# Side-chain choices for a minibinder against ketosteroid isomerase

The target is a ketosteroid isomerase from Bacteroidota. Its binding site here consists mostly of strands and loops, with a small contribution from a helix, and mixes hydrophobic side chains with several acidic ones.

Target sequence: MENQIHNLIKKAYLAFNSRDISTALSTFHENVEWPKAFEGGYVNGHKEIREYWTRQWTEINAIVEPISIIEISKQKYEVKLHQLVKDLQGEILFDGIIKHIFTVKDNLLSRMDIELD

The starting minibinder, 83 residues long: SNGMSAAEMIPDLRRKLDAIENDPGRSLRAQRKARRFKIVLQFLKNTFEQQMARAGGDAEKARIDELHRRALRSADAIREGIQ

A model of the two together, with the target as the first chain:
């Protein structure tokens, strides 16, 4: 079953995988809280996410492919996904199944949290 | 790995990677691989800490520890293969 938020999440992943930062950010609330998965802590808002992703791509290439998207409670979605991380020479650094937990506000993605599956 | 918790395995693996990265007797390729692999270790550490902070009780914490120990054992096996 797909709905507006399912499509929003799919759009965010497709945009990230193609390095289309502007499209990915269009799915995020202006006050979004996003984890610096490979550094630690969180960034807030579109400007800080752009800075973090741009920095991250100088070190690694990450691809995130959703497997399932499930609404687990009001305004909260669980995405099971395949994450593939390579260095800039193409060697695999991580290849595994993880979960992203999205919080929604005003029909936009307002927070993401990462879990191992 | 020998009875270590995920919390103990993380700094242990970090120390092993630092040793490779800073060993002038290792090739530059090995040193660079160790440096880049610490990025993955940082990801595992961050995810472990966040899941543990949200865990509701001892059973959930034990499950989180086991999940992360599996990932860290796989990471340590990759580290052992750095040439």
């Amino acid at each position: 079953m797909e709905n507006q938020i399912h499509n929003l999440i799919k759009k965010a992943y497709l945009a990230f995988n193609s390095r289309d930062i502007s499209t990915a950010l269009s799915t995020f609330h202006e006050n979004v809280e996003w984890p610096k998965a490979f550094e630690g802590g969180y960034v807030n808002g579109h400007k800080e996410i752009r800075e973090y992703w741009t920095r991250q791509w100088t070190e690694i290439n990450a691809i995130v492919e959703p497997i399932s998207i499930i609404e687990i409670s009001k305004q909260k979605y669980e995405v099971k996904l395949h994450q593939l991380v390579k260095d800039l020479q193409g060697e695999i650094l991580f290849d595994g199944i993880i979960k992203h937990i999205f919080t929604v506000k005003d029909n936009l993605l307002s927070r993401m949290d990462i879990e191992l599956d | 790995s020998n009875g270590m918790s995920a919390a103990e395995m993380i700094p242990d693996l970090r120390r092993k990677l630092d040793a490779i990265e800073n060993d002038p007797g290792r090739s530059l390729r090995a040193q660079r691989k160790a440096r880049r692999f610490k990025i993955v270790l940082q990801f595992l550490k961050n995810t472990f800490e966040q899941q543990m902070a949200r865990a509701g009780g001892d059973a959930e914490k034990a499950r989180i520890d086991e999940l992360h120990r599996r990932a860290l054992r796989s990471a340590d096996a990759i580290r052992e293969g750095i040439q």

All structures here are models, and every statement about binding comes from a computed interface score rather than a measurement.

The binder meets the target mainly through helix 2, with some help from helix 3. Each design makes one swap in the baseline, meaning the best binder so far, and is compared with it. Swapped residues always belong to the binder.

## The hydrophobic patch and its surroundings

The first design is F43→Q. The phenylalanine sits in helix 2 and rests against the target's A37, F38, F94, I98 and I114. This design scores below the baseline, so F43 stays.

Glutamine still reaches target A37 and F38 and adds a hydrogen bond to Q83, but it loses the rest of the patch. Binder Q50 also stops packing against target Y42, and binder R54 separates from target D113. The new hydrogen bond probably cannot repay the lost nonpolar burial.

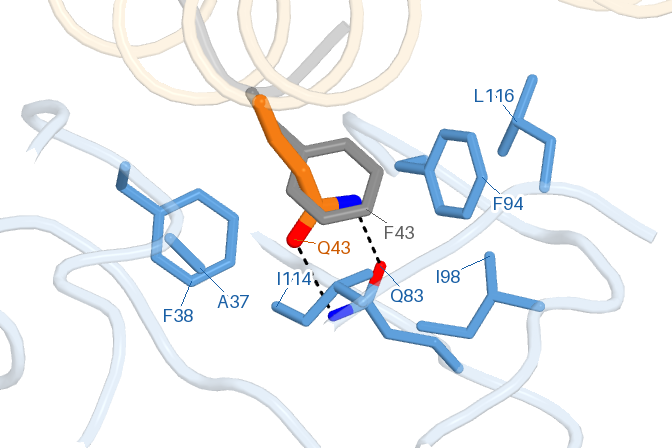
F43→Q, with the old side chain in gray, the new one in orange and target residues including A37, F38, Q83, F94, I98 and I114 in blue. These views use one predicted model apiece and draw its polar contacts as dashes; a bond that most other predictions lack is treated as absent in the text.

On helix 3, H68→Y replaces a histidine that leans on target L116. The score is essentially unchanged, and the swap is not kept.

Tyrosine retains that packing and hydrogen-bonds to the same residue's backbone. Binder L67 gains contact with target L116 while binder L44 and T47 lose it, and binder R54 finds the backbone of target I114. These gains and losses may simply cancel.

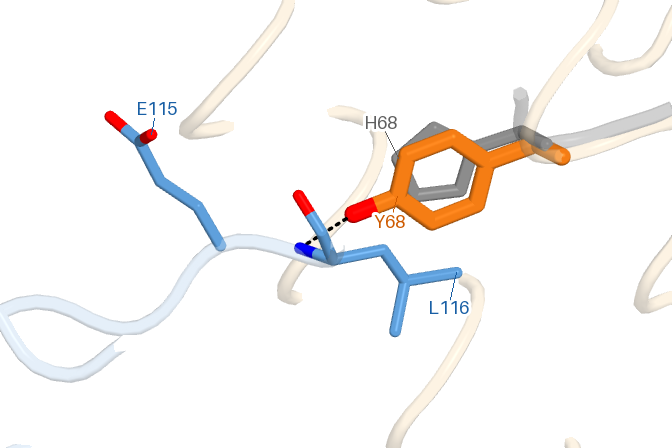
H68→Y beside target E115 and L116.

F43→H puts a smaller, polar ring in place of the phenyl group that touches target A37, F38, F94, I98 and I114. The result is inferior by the score, and the baseline stands.

Histidine holds on to target A37, F38 and I114 and hydrogen-bonds to Q83, but no longer reaches F94 or I98. Binder L44 also leaves target L116. A flat ring alone seems insufficient, with size and hydrophobicity both likely to matter.

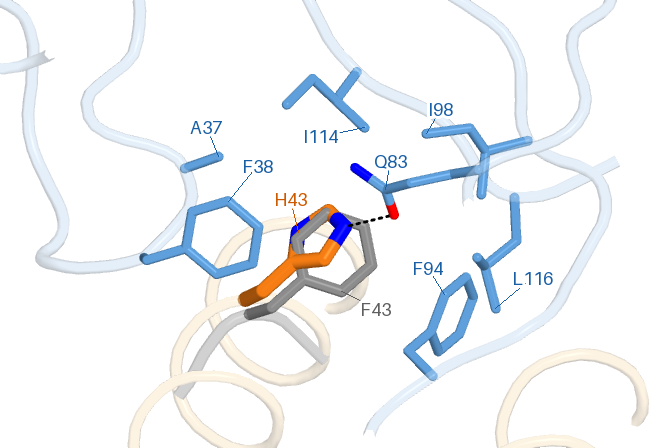
F43→H among target A37, F38, Q83, F94, I98 and I114.

Next, N46→S shortens a helix 2 asparagine that hydrogen-bonds to the backbone of target A37. It scores level with the baseline, so asparagine remains.

Serine only grazes target K36, A37, E39 and G40. Elsewhere, binder F43 picks up target Q83, and binder R54 bonds to the backbone of target I114. Either these changes compensate, or the original bond is worth little more than the bonds to water that it replaces.

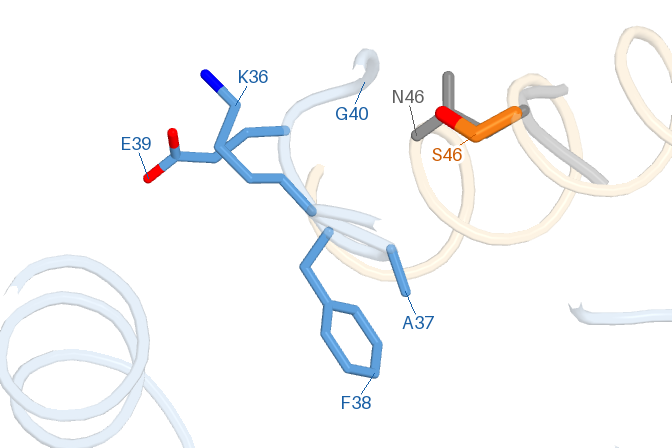
N46→S near target K36, A37, E39 and G40.

## Helix 2 opposite target F38, E59 and I60

I39→R exchanges an isoleucine lying against target F38 and I60 for a long, positively charged residue. This design scores above the baseline and takes its place.

Arginine keeps the contact with target F38 and gives up I60. Binder T47 also loses its packing against target E115 and L116, as does binder Q50 against target Y42, so the contacts do not explain the gain. One possibility is that positive charge suits the nearby target acids E39 and E59, although R39 forms no salt bridge in this model.

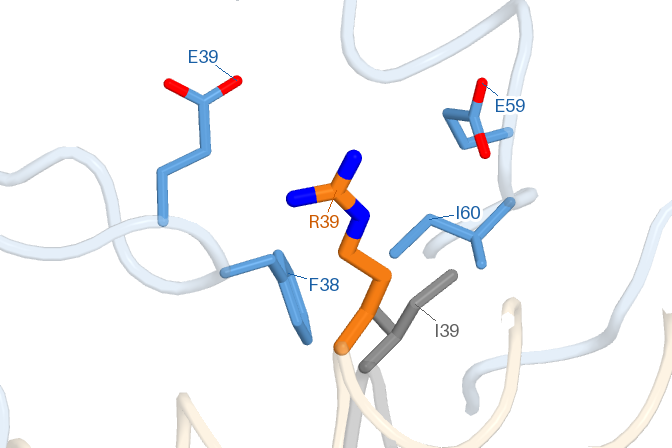
I39→R with target F38, E39, E59 and I60.

About one helical turn away is R36→A. In the current baseline, this arginine makes a salt bridge with target E59, hydrogen-bonds to its backbone and touches target L88. The alanine design is superior by the score, so the baseline now carries I39→R + R36→A.

Alanine makes only glancing contact with target E59, I60, D87 and L93. However, binder V40 now reaches target V85, and binder T47 regains target E115. Removing a bulky side chain may let the helix settle more comfortably, or ease repulsion among the binder's R35, R36 and R39. A salt bridge in a model does not guarantee that a residue is helping overall.

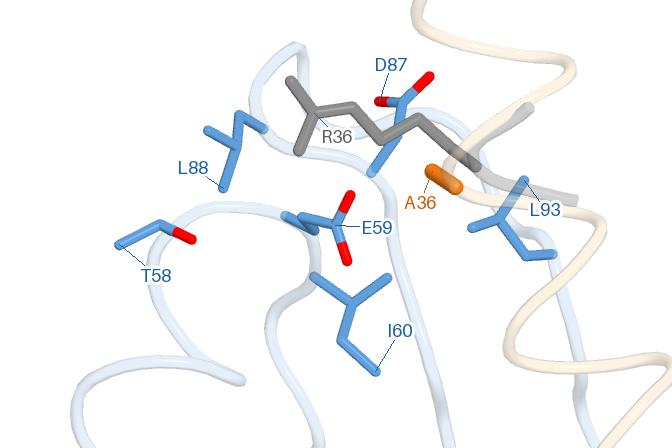
R36→A facing target E59, I60, D87, L88 and L93.

## Acidic partners and the contact with target L116

Farther along helix 2, R54→A removes an arginine that pairs with target E115. The score hardly moves, and R54 is retained. Alanine has no lasting contact with the target, which suggests that the salt bridge gives little net benefit. That is common when a flexible charged side chain must shed water and lose mobility to reach its partner.

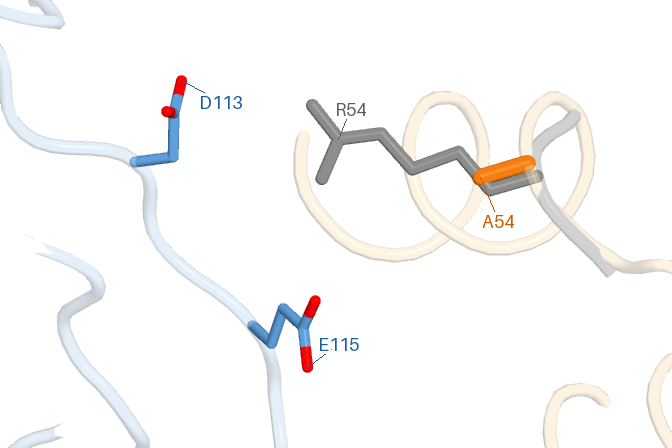
R54→A opposite target D113 and E115.

R35→K preserves the charge of a helix 2 residue that forms a salt bridge with target E59. The two designs score about equally, leaving the baseline as it is. Lysine does not engage the target consistently, and binder T47 slips off target E115. This bridge also looks dispensable, perhaps because binder R39 now pairs with the same glutamate.

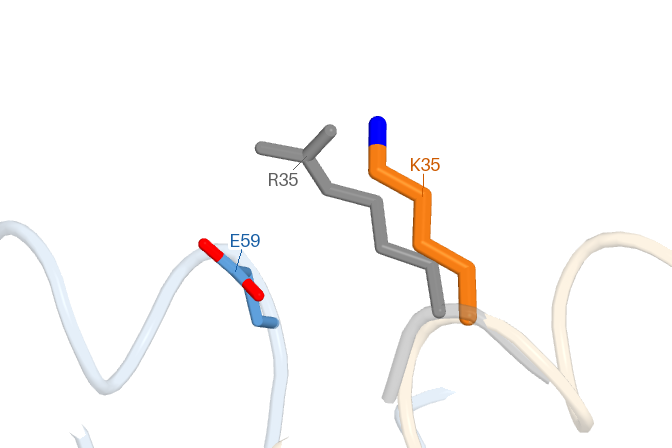
R35→K near target E59.

Back on helix 3, H68→F gives a fully nonpolar ring to the position where histidine touches target L116. It is neither superior nor inferior by the score, and is not carried forward.

Phenylalanine lies against the same leucine, while binder L44 loses its own contact there and binder R35 loses its bridge to target E59. Histidine, tyrosine and phenylalanine all appear to do much the same job at this position.

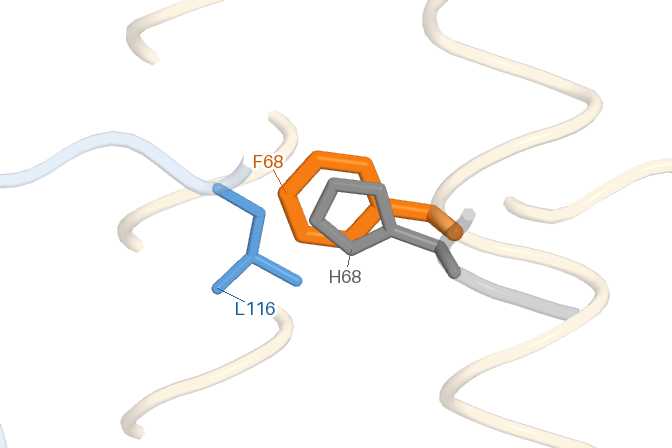
H68→F against target L116.

R39→K alters the arginine that, in this baseline, both rests on target F38 and forms a salt bridge with target E59. The outcome is effectively a tie, and arginine stays.

Lysine reproduces both interactions. Together with the earlier isoleucine comparison, this suggests that the position suits a hydrocarbon stem ending in a positive charge, with little preference for the shape of the charged group.

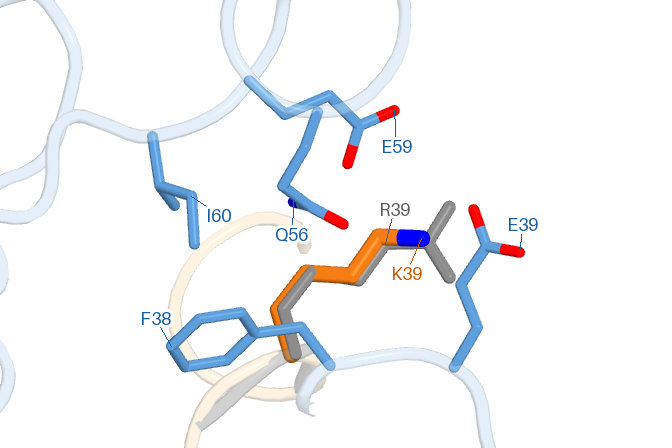
R39→K with target F38, E39, Q56, E59 and I60.

## The middle of helix 2 and its flanks

F43→V places a small, branched hydrophobic residue where the ring currently touches target A37, F38, Q83, F94, I98 and I114. This design scores far below the baseline and is dropped.

Valine reaches only target A37 and F38. Nonpolar character is apparently not enough without the length to span the patch, and valine's modest helix propensity may add to the cost. Glutamine and histidine, which lose less against their own baseline, are longer and can at least hydrogen-bond to target Q83.

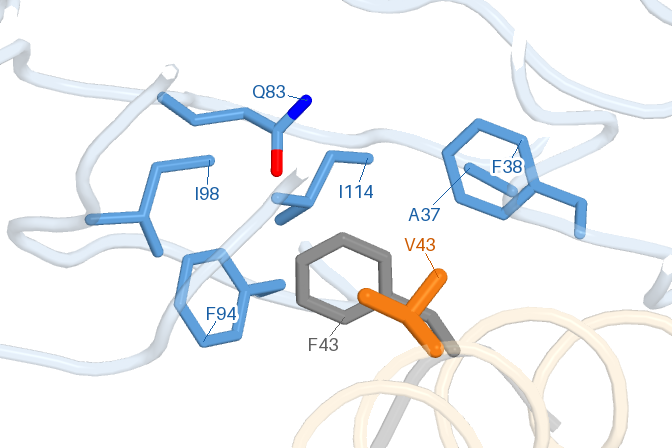
F43→V among target A37, F38, Q83, F94, I98 and I114.

With R35→T, the arginine bridging to target E59 becomes short and neutral. There is no appreciable change in the score, so the swap is set aside. Like lysine, threonine makes no stable target contact, and binder T47 again loses target E115. Neither reach nor charge seems necessary at position 35.

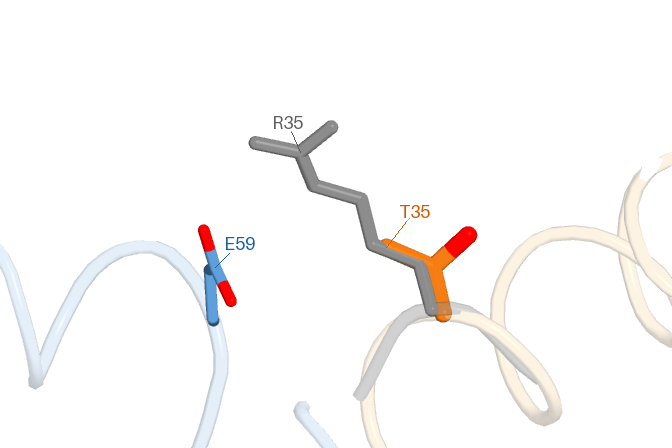
R35→T near target E59.

Q51→N trims a methylene from a helix 2 glutamine that lies against target E115 and hydrogen-bonds to the backbone of target L116. The design scores on a par with the baseline, which keeps Q51.

Asparagine still touches target E115 but bonds to the backbone of target I114 instead. Binder T47 gains target L116, and binder R35 loses its bridge to target E59. The strand seems to offer a backbone partner for either length of amide.

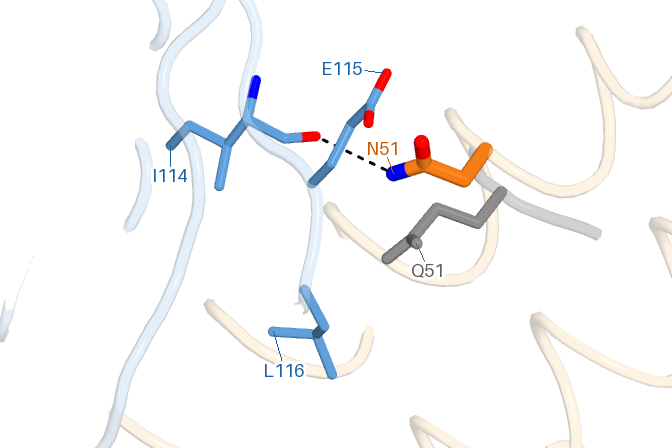
Q51→N along target I114, E115 and L116.

## Outside the interface

M4→Q changes a loop methionine near the binder's N terminus that has no regular contact with the target. The score stays about where it is, and M4 is kept. Glutamine does not engage the target either, so the position is probably too remote to matter to the interface.

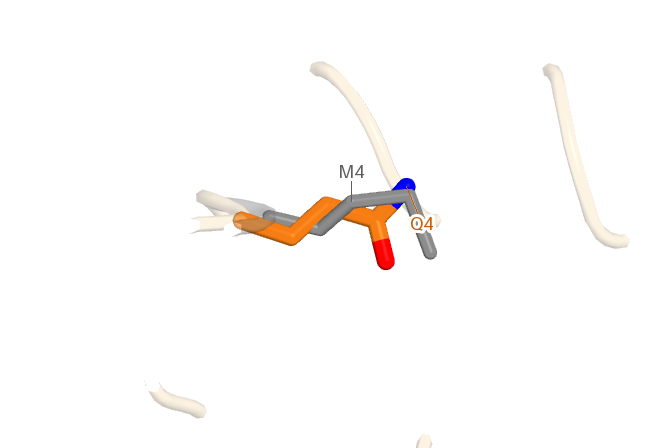
M4→Q in its binder loop, with no target residue close enough to show.

## The target's Q89 to L93 stretch

F37→L replaces a helix 2 phenylalanine that sits against target L93. By the score, leucine is superior, and it joins R39 and A36 in the baseline.

Leucine preserves that contact, and binder I78 from helix 3 now reaches target L93 too. The smaller side chain plausibly leaves room for both helices to close around the target leucine. Unlike at position 43, the bulk of a phenyl ring seems to be more than this spot needs.

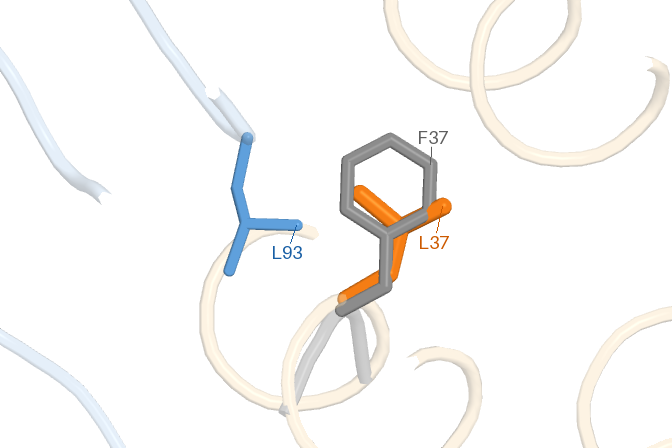
F37→L against target L93.

R29→S shortens a helix 2 arginine that touches target Q89 and forms a salt bridge with target E91. It scores much like the baseline and is not adopted. Serine has no persistent target contact. Binder K33 also pairs with target E91, which may be why the arginine is little missed.

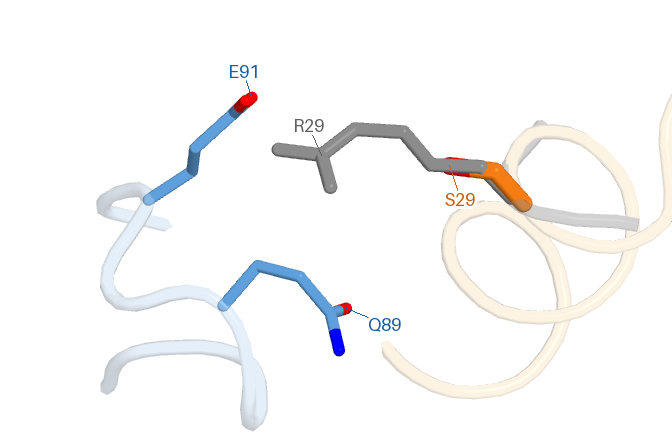
R29→S near target Q89 and E91.

## The interface as a whole

The best design overall is R36→A + F37→L + I39→R. It scores far above the start, and its interface is predicted with confidence.

Its sequence: SNGMSAAEMIPDLRRKLDAIENDPGRSLRAQRKARALKRVLQFLKNTFEQQMARAGGDAEKARIDELHRRALRSADAIREGIQ

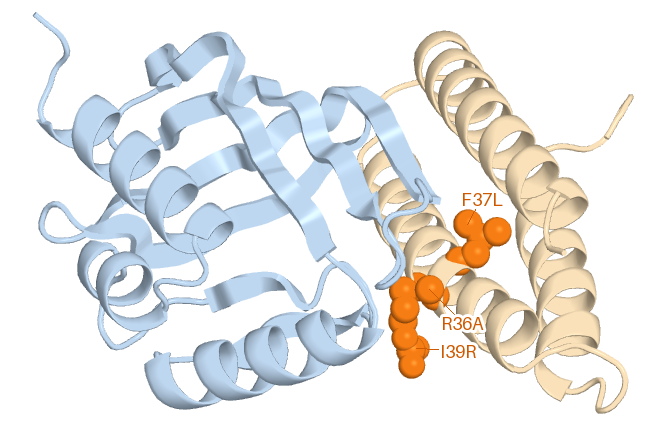
The whole final complex, with the target in pale blue, the binder in pale orange and the side chains of R36→A + F37→L + I39→R as orange spheres.

The predictions favor a large, nonpolar ring at binder position 43, covering target A37, F38, I98 and I114. Phenylalanine is superior to every alternative tried there. Around target L93 they favor leucine over phenylalanine at position 37, with binder V40 and I78 sharing the packing. Near target F38 and E59, they favor a long, positive side chain at 39, either arginine or lysine, together with a small residue such as alanine at 36.

Along the target's I114 to L116 strand, either amide serves at binder position 51, and any of the tested rings serves at 68. Binder L44, T47, Q50 and L67 also contact this stretch, but no swap tests their preferences. Position 46 tolerates serine, and the salt bridges from binder positions 29, 35 and 54 each appear optional when removed singly.

For predicted binding, the things to avoid are a polar or, especially, a short side chain at 43, and keeping a bulky arginine at 36 alongside R39 merely because it makes a salt bridge.